# An antibody Fv against acylphosphatase, one step at a time

Let's begin with the surface of acylphosphatase that our antibody covers. It includes a glycine-rich loop, a helix bearing tyrosines and basic side chains, and neighbouring strands, one of them at the C-terminus. Structures and outcomes here all come from computer prediction, with nothing measured at the bench.

The target: MKAKYKITVKGSVQGVGYRYFCYRKAKEYSVKGYAKNNFNGNVDLVVEGEKGLLSDFINDLKIGPANAYVNSVSVEELEFNNEFLDFTIS

The starting Fv: VH: QVQLQQSGPRLVRPSQTLSLTCAISGDSIRKDFVWLSWIRQSPSRGLEWLGRTEWDSSWDNKYAVSVESRITVNPDTSRNQFTLQLNSVTPEDTALYYCARWEIPEDTDIWRFYWGQGTLVTVSS VL: QSALTQPASVSGSPGQSITISCTGTSSDVGDMDDVHWYQQHPDKAPKVLLYEVNNRPSGVSSRFSGSKSGNTASLTISGLQAEDQADYHCQSETSSQVWVFGGGTKLTVL

Modelled complex:
């Protein structure tokens, strides 16, 4: 079953390779979408994929790369519309 | 440190193909989240992004609509360089041409921007 | 016409603040979260000043700041100095992943 989520990551998560970590994890779990740095300091994602694999992806986002400090990961379910062909960072 | 060195002719005749080369030292062109672009600048048009290539399991190209029928950007991993071919040039293609490497490196994921030195190309009979 | 519109010129006196706008004029220019700003002095390649709206690279003065509202991004230069006299360009990405530059703004320091 496919799902689509809007994800907000708070913490010390910019300038530490977090979006690239998201890209690597997205490839691992066949997740499509994007990760971007919000100028408020958060990393924002919109993602699509298989619901079970998205759960694993989100669990990994709670950890992050070695130099990150992830304070919280907030998840909002959206209506799946098969919007994305790949996973990008911007 | 990463450096971009441009080469190619400074005079091209109308209807010919403009070919420019951008050689990169200090890092590989074949990496994720590296965008290799050609950009030109003229008094009448300002800065104009022409196109780019990027590596994501294969080379993927994007071109500006204004030139998409005439342009090719070719990576050459073995020489660590990329080229511009612009076919069927007219005097309106006279411009200062830049190559650029824009990237988001794995360790920081913060944008880095590198530009070549610029090559003034005149298209004239 | 460019998908990004900038004023052709702006001017200010030393010590003043000035703002340069960059407005998306096409529906396929997104929310302007990916706007980059470049400073260009005569006979030089452009140099990134701000990336992703308001992030300053190392070595760029805190006098340069960025913001956005709706489909308009803004570059603000505070405490204007003579060396700020240059051309300023904005750049964004369309929904089709094509990059576009604004027309450029010439800043004159009086």
């Amino acid at each position: 079953m496919k799902a689509k989520y809007k994800i907000t990551v708070k913490g010390s998560v910019q300038g530490v390779g977090y979006r690239y970590f998201c890209y690597r994890k997205a490839k691992e779990y066949s997740v499509k979408g994007y990760a971007k740095n919000n100028f408020n300091g958060n990393v924002d994602l919109v993602v699509e994929g298989e619901k079970g694999l998205l759960s694993d992806f989100i669990n990994d986002l709670k950890i992050g790369p070695a130099n990150a400090y992830v304070n919280s990961v907030s998840v909002e379910e959206l209506e799946f519309n098969n919007e994305f062909l790949d996973f990008t960072i911007s | 440190q990463v450096q971009l060195q441009q080469s190619g002719p400074r005079l091209v005749r109308p209807s010919q193909t403009l070919s420019l080369t951008c050689a990169i030292s200090g890092d590989s062109i074949r990496k994720d989240f590296v965008w290799l672009s050609w950009i030109r600048q003229s008094p009448s048009r300002g800065l104009e992004w022409l196109g780019r290539t990027e590596w994501d399991s294969s080379w993927d190209n994007k071109y500006a609509v204004s030139v998409e029928s005439r342009i090719t950007v070719n990576p050459d991993t073995s020489r660590n360089q990329f080229t511009l071919q612009l076919n069927s040039v007219t005097p309106e293609d006279t411009a200062l041409y830049y190559c650029a490497r824009w990237e988001i490196p794995e360790d920081t994921d913060i944008w880095r921007f590198y530009w070549g030195q610029g090559t003034l190309v005149t298209v004239s009979s | 016409q460019s998908a990004l519109t900038q004023p052709a010129s702006v001017s200010g006196s030393p010590g003043q603040s000035i703002t340069i706008s960059c407005t998306g004029t096409s529906s396929d220019v997104g929310d302007m979260d990916d706007v980059h700003w470049y400073q260009q002095h005569p006979d030089k390649a452009p140099k990134v000043l701000l990336y992703e709206v308001n992030n300053r690279p190392s070595g760029v003065s805190s006098r340069f700041s960025g913001s956005k509202s709706g489909n308009t991004a803004s570059l603000t230069i505070s405490g204007l100095q003579a060396e700020d006299q240059a051309d300023y360009h904005c750049q964004s990405e369309t929904s089709s992943q094509v990059w576009v530059f604004g027309g450029g703004t010439k800043l004159t320091v009086l």

Numbering runs sequentially along each chain and follows no antibody scheme. At the start, heavy-chain CDR-H3 lies along the target's Gly15 to Arg19, while CDR-H1 rests on its Tyr20 and Tyr23. The light chain meets target Arg19, Lys36 and Phe39. Each step is compared with the baseline, the best design so far.

## Around the glycine-rich loop and the helix

Step 1 is light-chain N55K, in CDR-L2, where the asparagine has no steady contact with the target. The variant ranks lower. It cannot be placed on the target with confidence, so we have no contacts to explain why.

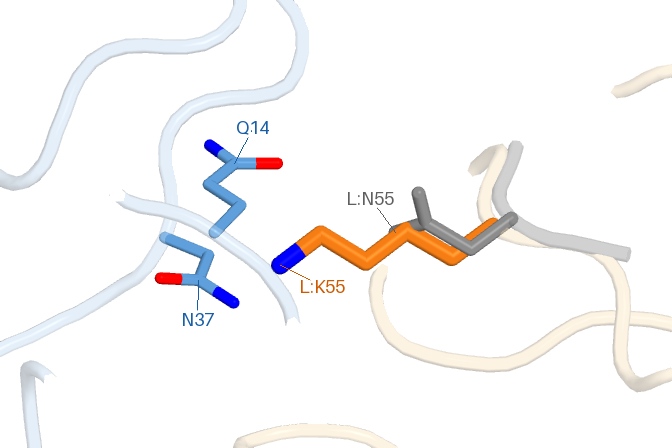
Light-chain N55K is overlaid on the baseline pose near target Gln14 and Asn37, with the old side chain gray, the new one orange and target residues blue. These views use one predicted model apiece and draw its polar contacts as dashes; the description keeps to bonds found in a majority of the models.

Step 2 is heavy-chain E106L+W111Q, both in CDR-H3. Glu106 lies against target Tyr20 and forms a salt bridge with Arg24, while Trp111 has no steady partner. The pair is predicted to diminish binding, and its pose is uncertain. Leucine cannot keep a salt bridge, but losing the tryptophan may matter too.

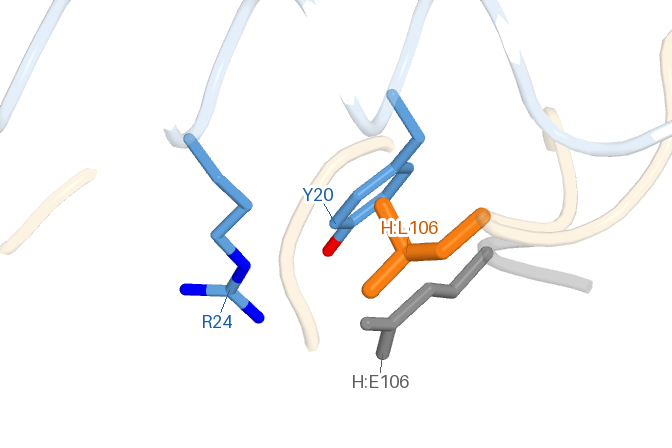
Heavy-chain E106L is overlaid on the baseline pose beside target Tyr20 and Arg24.

Step 3, heavy-chain D32V+E106W, replaces that same glutamate along with CDR-H1's Asp32, which touches and hydrogen-bonds to target Tyr23. This ranks lower, with no reliable pose. Both edits remove carboxylates that have polar partners, a plausible cost that we cannot divide between them.

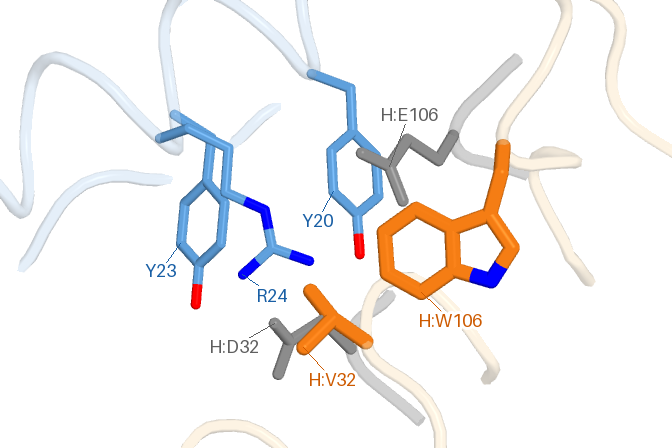
Heavy-chain D32V+E106W is overlaid on the baseline pose with target Tyr20, Tyr23 and Arg24.

Step 4 is heavy-chain T108D + light-chain D31P. The CDR-H3 threonine makes backbone-to-backbone hydrogen bonds with target Val16 and Gly17, and the CDR-L1 aspartate pairs with target Lys36. Predicted binding diminishes, and the placement is unclear. Proline gives up the salt bridge and may distort its loop, though either edit could be responsible.

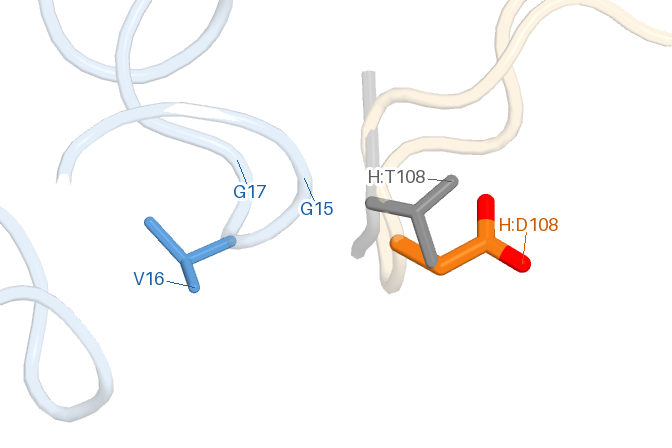
Heavy-chain T108D is overlaid on the baseline pose near target Gly15, Val16 and Gly17.

Step 5 is heavy-chain T108D + light-chain N54S, changing the same threonine and a CDR-L2 asparagine that leans on target Phe39. It ranks lower, again without a trustworthy pose. Suspicion falls on the shared T108D, perhaps for crowding another charge into an acidic loop, but neither step isolates it. The starting design remains our baseline.

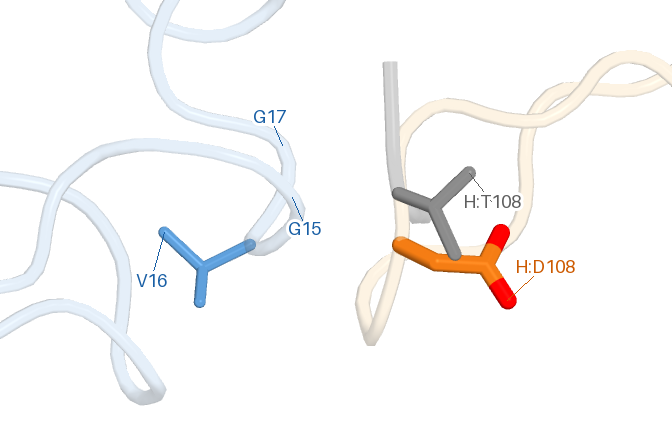
Heavy-chain T108D appears with target Gly15, Val16 and Gly17.

## Between the helix and the C-terminal strand

Step 6 takes us to CDR-H2 with heavy-chain D56H. The aspartate sits close to another negative charge, target Asp86. The edit is predicted to boost binding, and we keep it. Histidine nestles against target Tyr23 and Asp86 and hydrogen-bonds to the backbone of Phe87, while heavy-chain Ile104 gains contact with target Ser90. The likely benefit is that a side chain without partners in this pose gives way to one that engages the surface.

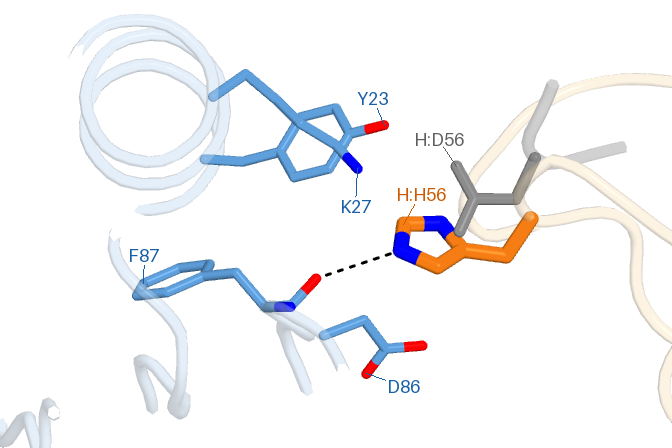
Heavy-chain D56H appears among target Tyr23, Lys27, Asp86 and Phe87.

Step 7 is heavy-chain E106S. In the current baseline, the glutamate's contact is with target Tyr20. Serine ranks far lower and yields no dependable pose. This edit stands alone, so the position clearly matters. Since the leucine and tryptophan variants also rank lower, glutamate probably supplies a useful combination of reach and charge near target Arg24.

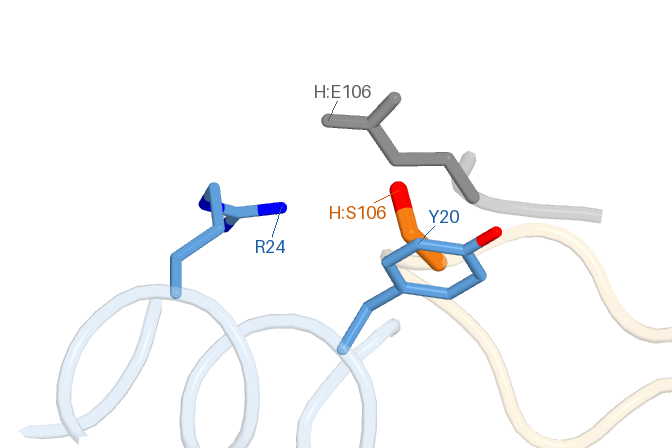
Heavy-chain E106S is overlaid on the baseline pose beside target Tyr20 and Arg24.

Step 8, heavy-chain H56E, replaces the histidine that touches target Tyr23, Asp86 and Phe87. Predicted binding diminishes sharply, and the pose is unresolved. Glutamate may put its charge awkwardly near Asp86, which could reflect the side chain's length and setting as much as its acidity.

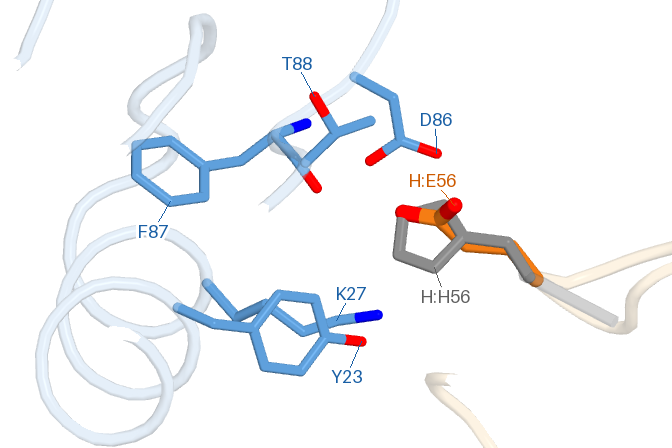
Heavy-chain H56E appears with target Tyr23, Lys27, Asp86, Phe87 and Thr88.

## The edges of the interface

Step 9 is heavy-chain E54L + light-chain N55K. Neither old residue, in CDR-H2 or CDR-L2, touches the target steadily. Together the edits rank higher, and both join the baseline. The lysine hydrogen-bonds to target Gln14, while the leucine finds no steady partner. Heavy-chain Asp109 also shifts, touching target Gly15 and trading a hydrogen bond to Arg19's backbone for one to Gly17's. Recall that N55K alone ranks lower in step 1. Its value may depend on the surrounding sequence, or the leucine may help indirectly.

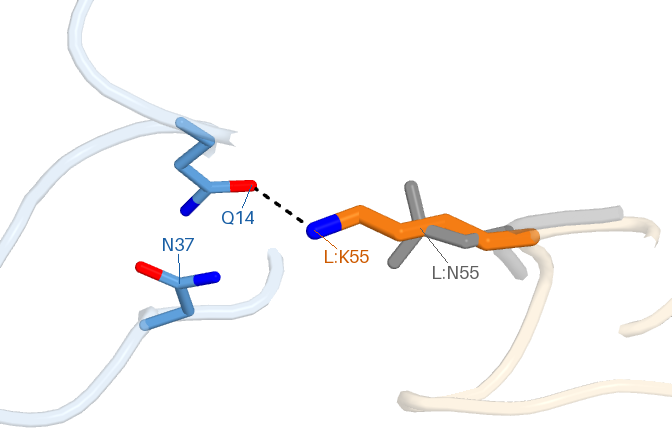
Light-chain N55K appears beside target Gln14 and Asn37.

## The tyrosine pair

Step 10 is heavy-chain D32L, at the aspartate that touches and hydrogen-bonds to target Tyr23. Leucine is predicted to boost binding and is carried forward. It lies against both target Tyr20 and Tyr23, and its backbone hydrogen-bonds to Tyr20. The backbone of heavy-chain His56 also gains a bond to Tyr23. A nonpolar side chain probably suits these rings. Valine in step 3 is nonpolar too, but it is shorter and comes with the loss of heavy-chain Glu106.

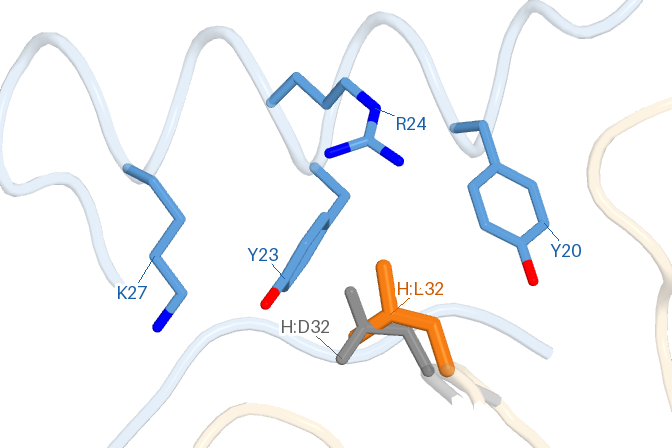
Heavy-chain D32L appears with target Tyr20, Tyr23, Arg24 and Lys27.

Step 11 moves next door, to heavy-chain F33H. The phenylalanine sits among target Tyr20, Tyr23, Thr88 and Ile89. Histidine ranks lower. It adds a hydrogen bond to Tyr20 but loses Thr88, and the bond from heavy-chain His56 to target Tyr23 disappears. A smaller, more polar ring seems to fill this space less well.

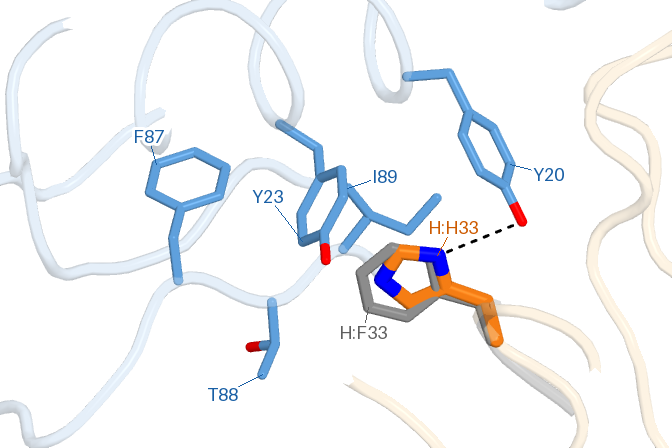
Heavy-chain F33H appears among target Tyr20, Tyr23, Phe87, Thr88 and Ile89.

Step 12, heavy-chain F33Y+H56K, changes that phenylalanine and the histidine, which now bonds to target Tyr23 and Asp86 and touches Asp86 and Thr88. The combination is predicted to diminish binding. Yet tyrosine keeps the ring's contacts and bonds to the target backbone at Phe87 and Ile89, while lysine forms a salt bridge with Asp86 and touches Thr88. Burying a hydroxyl or losing the Tyr23 bond may be costly, but the contacts don't settle it.

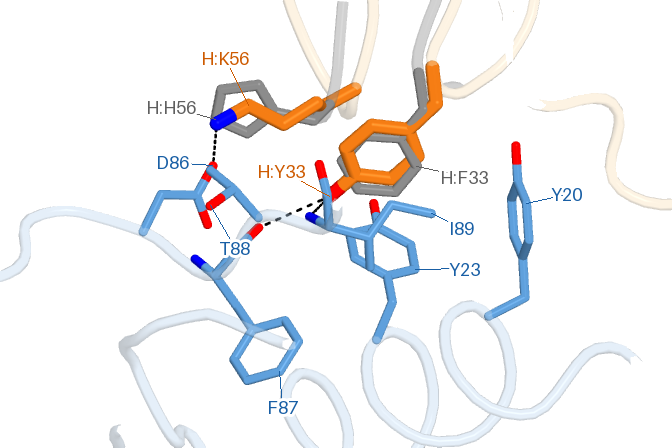
Heavy-chain F33Y+H56K appears with target Tyr20, Tyr23 and Asp86 through Ile89.

## CDR-H3 and the light-chain side

Step 13 is heavy-chain T108S, where the threonine now only grazes target Gly15. The ranking is essentially unchanged, so threonine stays. Serine brushes the same glycine, and heavy-chain Trp111 picks up target Ser90. Threonine's methyl group apparently contributes little.

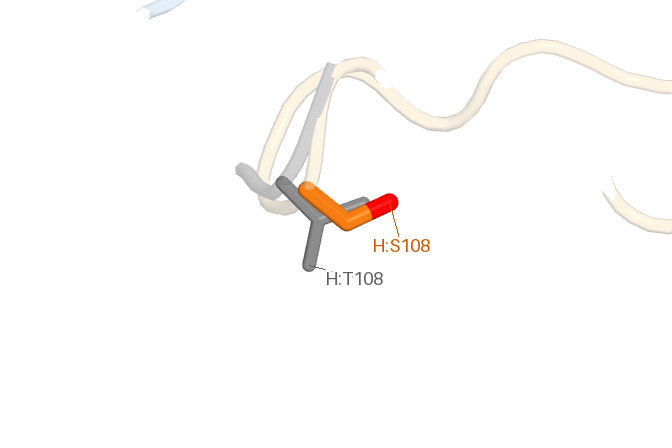
Heavy-chain T108S is shown with no target residue close enough to draw.

Step 14 is heavy-chain H56D + light-chain D33E. The histidine engages target Tyr23, Asp86 and Thr88. The CDR-L1 aspartate bonds to target Asn38, touches Asn38 and Phe39, and lies near the like-charged Asp44. This variant ranks higher and becomes the baseline.

The longer glutamate keeps touching Asn38 and bonds to Phe39's backbone, with no close approach to Asp44. The restored heavy-chain Asp56 now touches and bonds to target Tyr23 and forms a salt bridge with Lys27, partners it lacks at the start. Elsewhere, heavy-chain Trp111 gains target Ser90, and light-chain Asn54 leaves target Phe39. Both acids may be better placed, though neither edit can claim the gain alone.

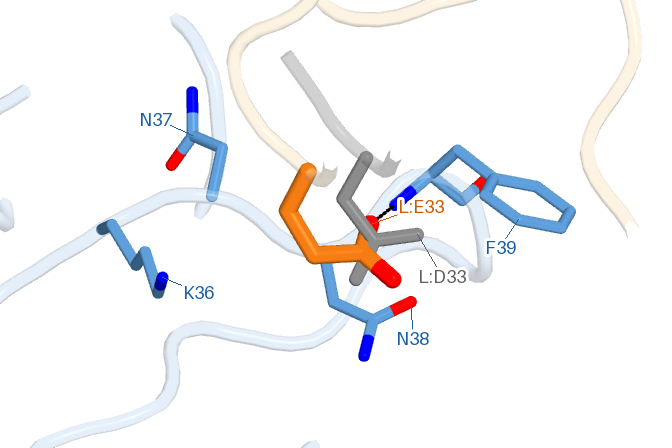
Light-chain D33E appears beside target Lys36, Asn37, Asn38 and Phe39.

Step 15, light-chain E33N, replaces the glutamate we just saw against target Asn38 and Phe39. Predicted binding holds about level, and glutamate stays. Asparagine makes no steady contact, but light-chain Met32 reaches target Tyr34 and Asp44, and light-chain Gln97 reaches target Thr88. Those gains may compensate, or the glutamate's contacts may be worth little.

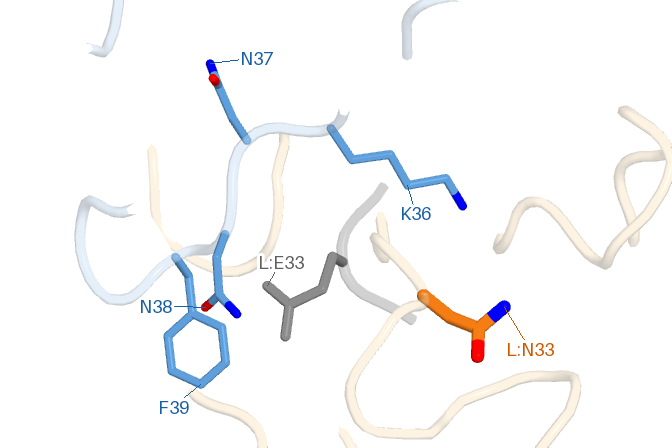
Light-chain E33N appears with target Lys36, Asn37, Asn38 and Phe39.

Step 16 is heavy-chain W111H, at the tryptophan resting against target Ser90. The variant ranks far lower. Histidine only skims target Arg19 and Ser90, and heavy-chain Asp56 loses its salt bridge to target Lys27, although light-chain Asn54 regains target Phe39. So large an effect from so modest a contact suggests that the tryptophan's bulk helps hold CDR-H3 in shape.

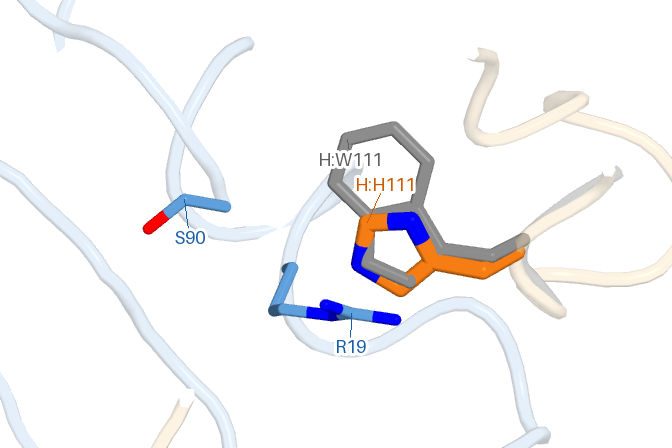
Heavy-chain W111H appears near target Arg19 and Ser90.

## The whole interface

The best design is the baseline from step 14, which ranks far higher than the start. It carries heavy-chain D32L+E54L and light-chain D33E+N55K, with heavy-chain position 56 back at aspartate.

Its sequence: VH: QVQLQQSGPRLVRPSQTLSLTCAISGDSIRKLFVWLSWIRQSPSRGLEWLGRTLWDSSWDNKYAVSVESRITVNPDTSRNQFTLQLNSVTPEDTALYYCARWEIPEDTDIWRFYWGQGTLVTVSS VL: QSALTQPASVSGSPGQSITISCTGTSSDVGDMEDVHWYQQHPDKAPKVLLYEVNKRPSGVSSRFSGSKSGNTASLTISGLQAEDQADYHCQSETSSQVWVFGGGTKLTVL

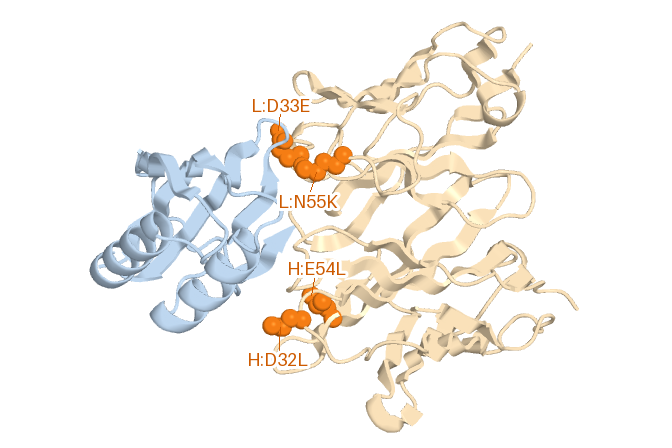
The final complex shows the target in pale blue and the binder in pale orange, with side chains that differ from the start as orange spheres.

So what does this target want? The predictions favor nonpolar packing against its Tyr20 and Tyr23, supplied by heavy-chain Leu32 and Phe33, with heavy-chain Ile104 against target Ile89 and a bulky tryptophan at heavy-chain 111.

They also favor acids that reach the target's basic side chains. Heavy-chain Glu106 pairs with Arg24, light-chain Asp31 with Lys36, and both light-chain Glu52 and heavy-chain Asp109 with Arg19. Asp109, never edited here, also bonds along the target backbone from Gly15 to Tyr18.

Other positions depend on context. Heavy-chain 56 fares well as histidine or aspartate when it engages target Tyr23, and light-chain Lys55 can reach target Gln14 but is no gain alone in the starting design. Heavy-chain 108 accepts threonine or serine, and light-chain 33 glutamate or asparagine.

On the heavy chain, the predictions argue against replacing Glu106 or Trp111, putting glutamate at 56 or histidine at 33 and, less certainly, placing aspartate at 108. An added hydrogen bond or salt bridge is no guarantee of better predicted binding.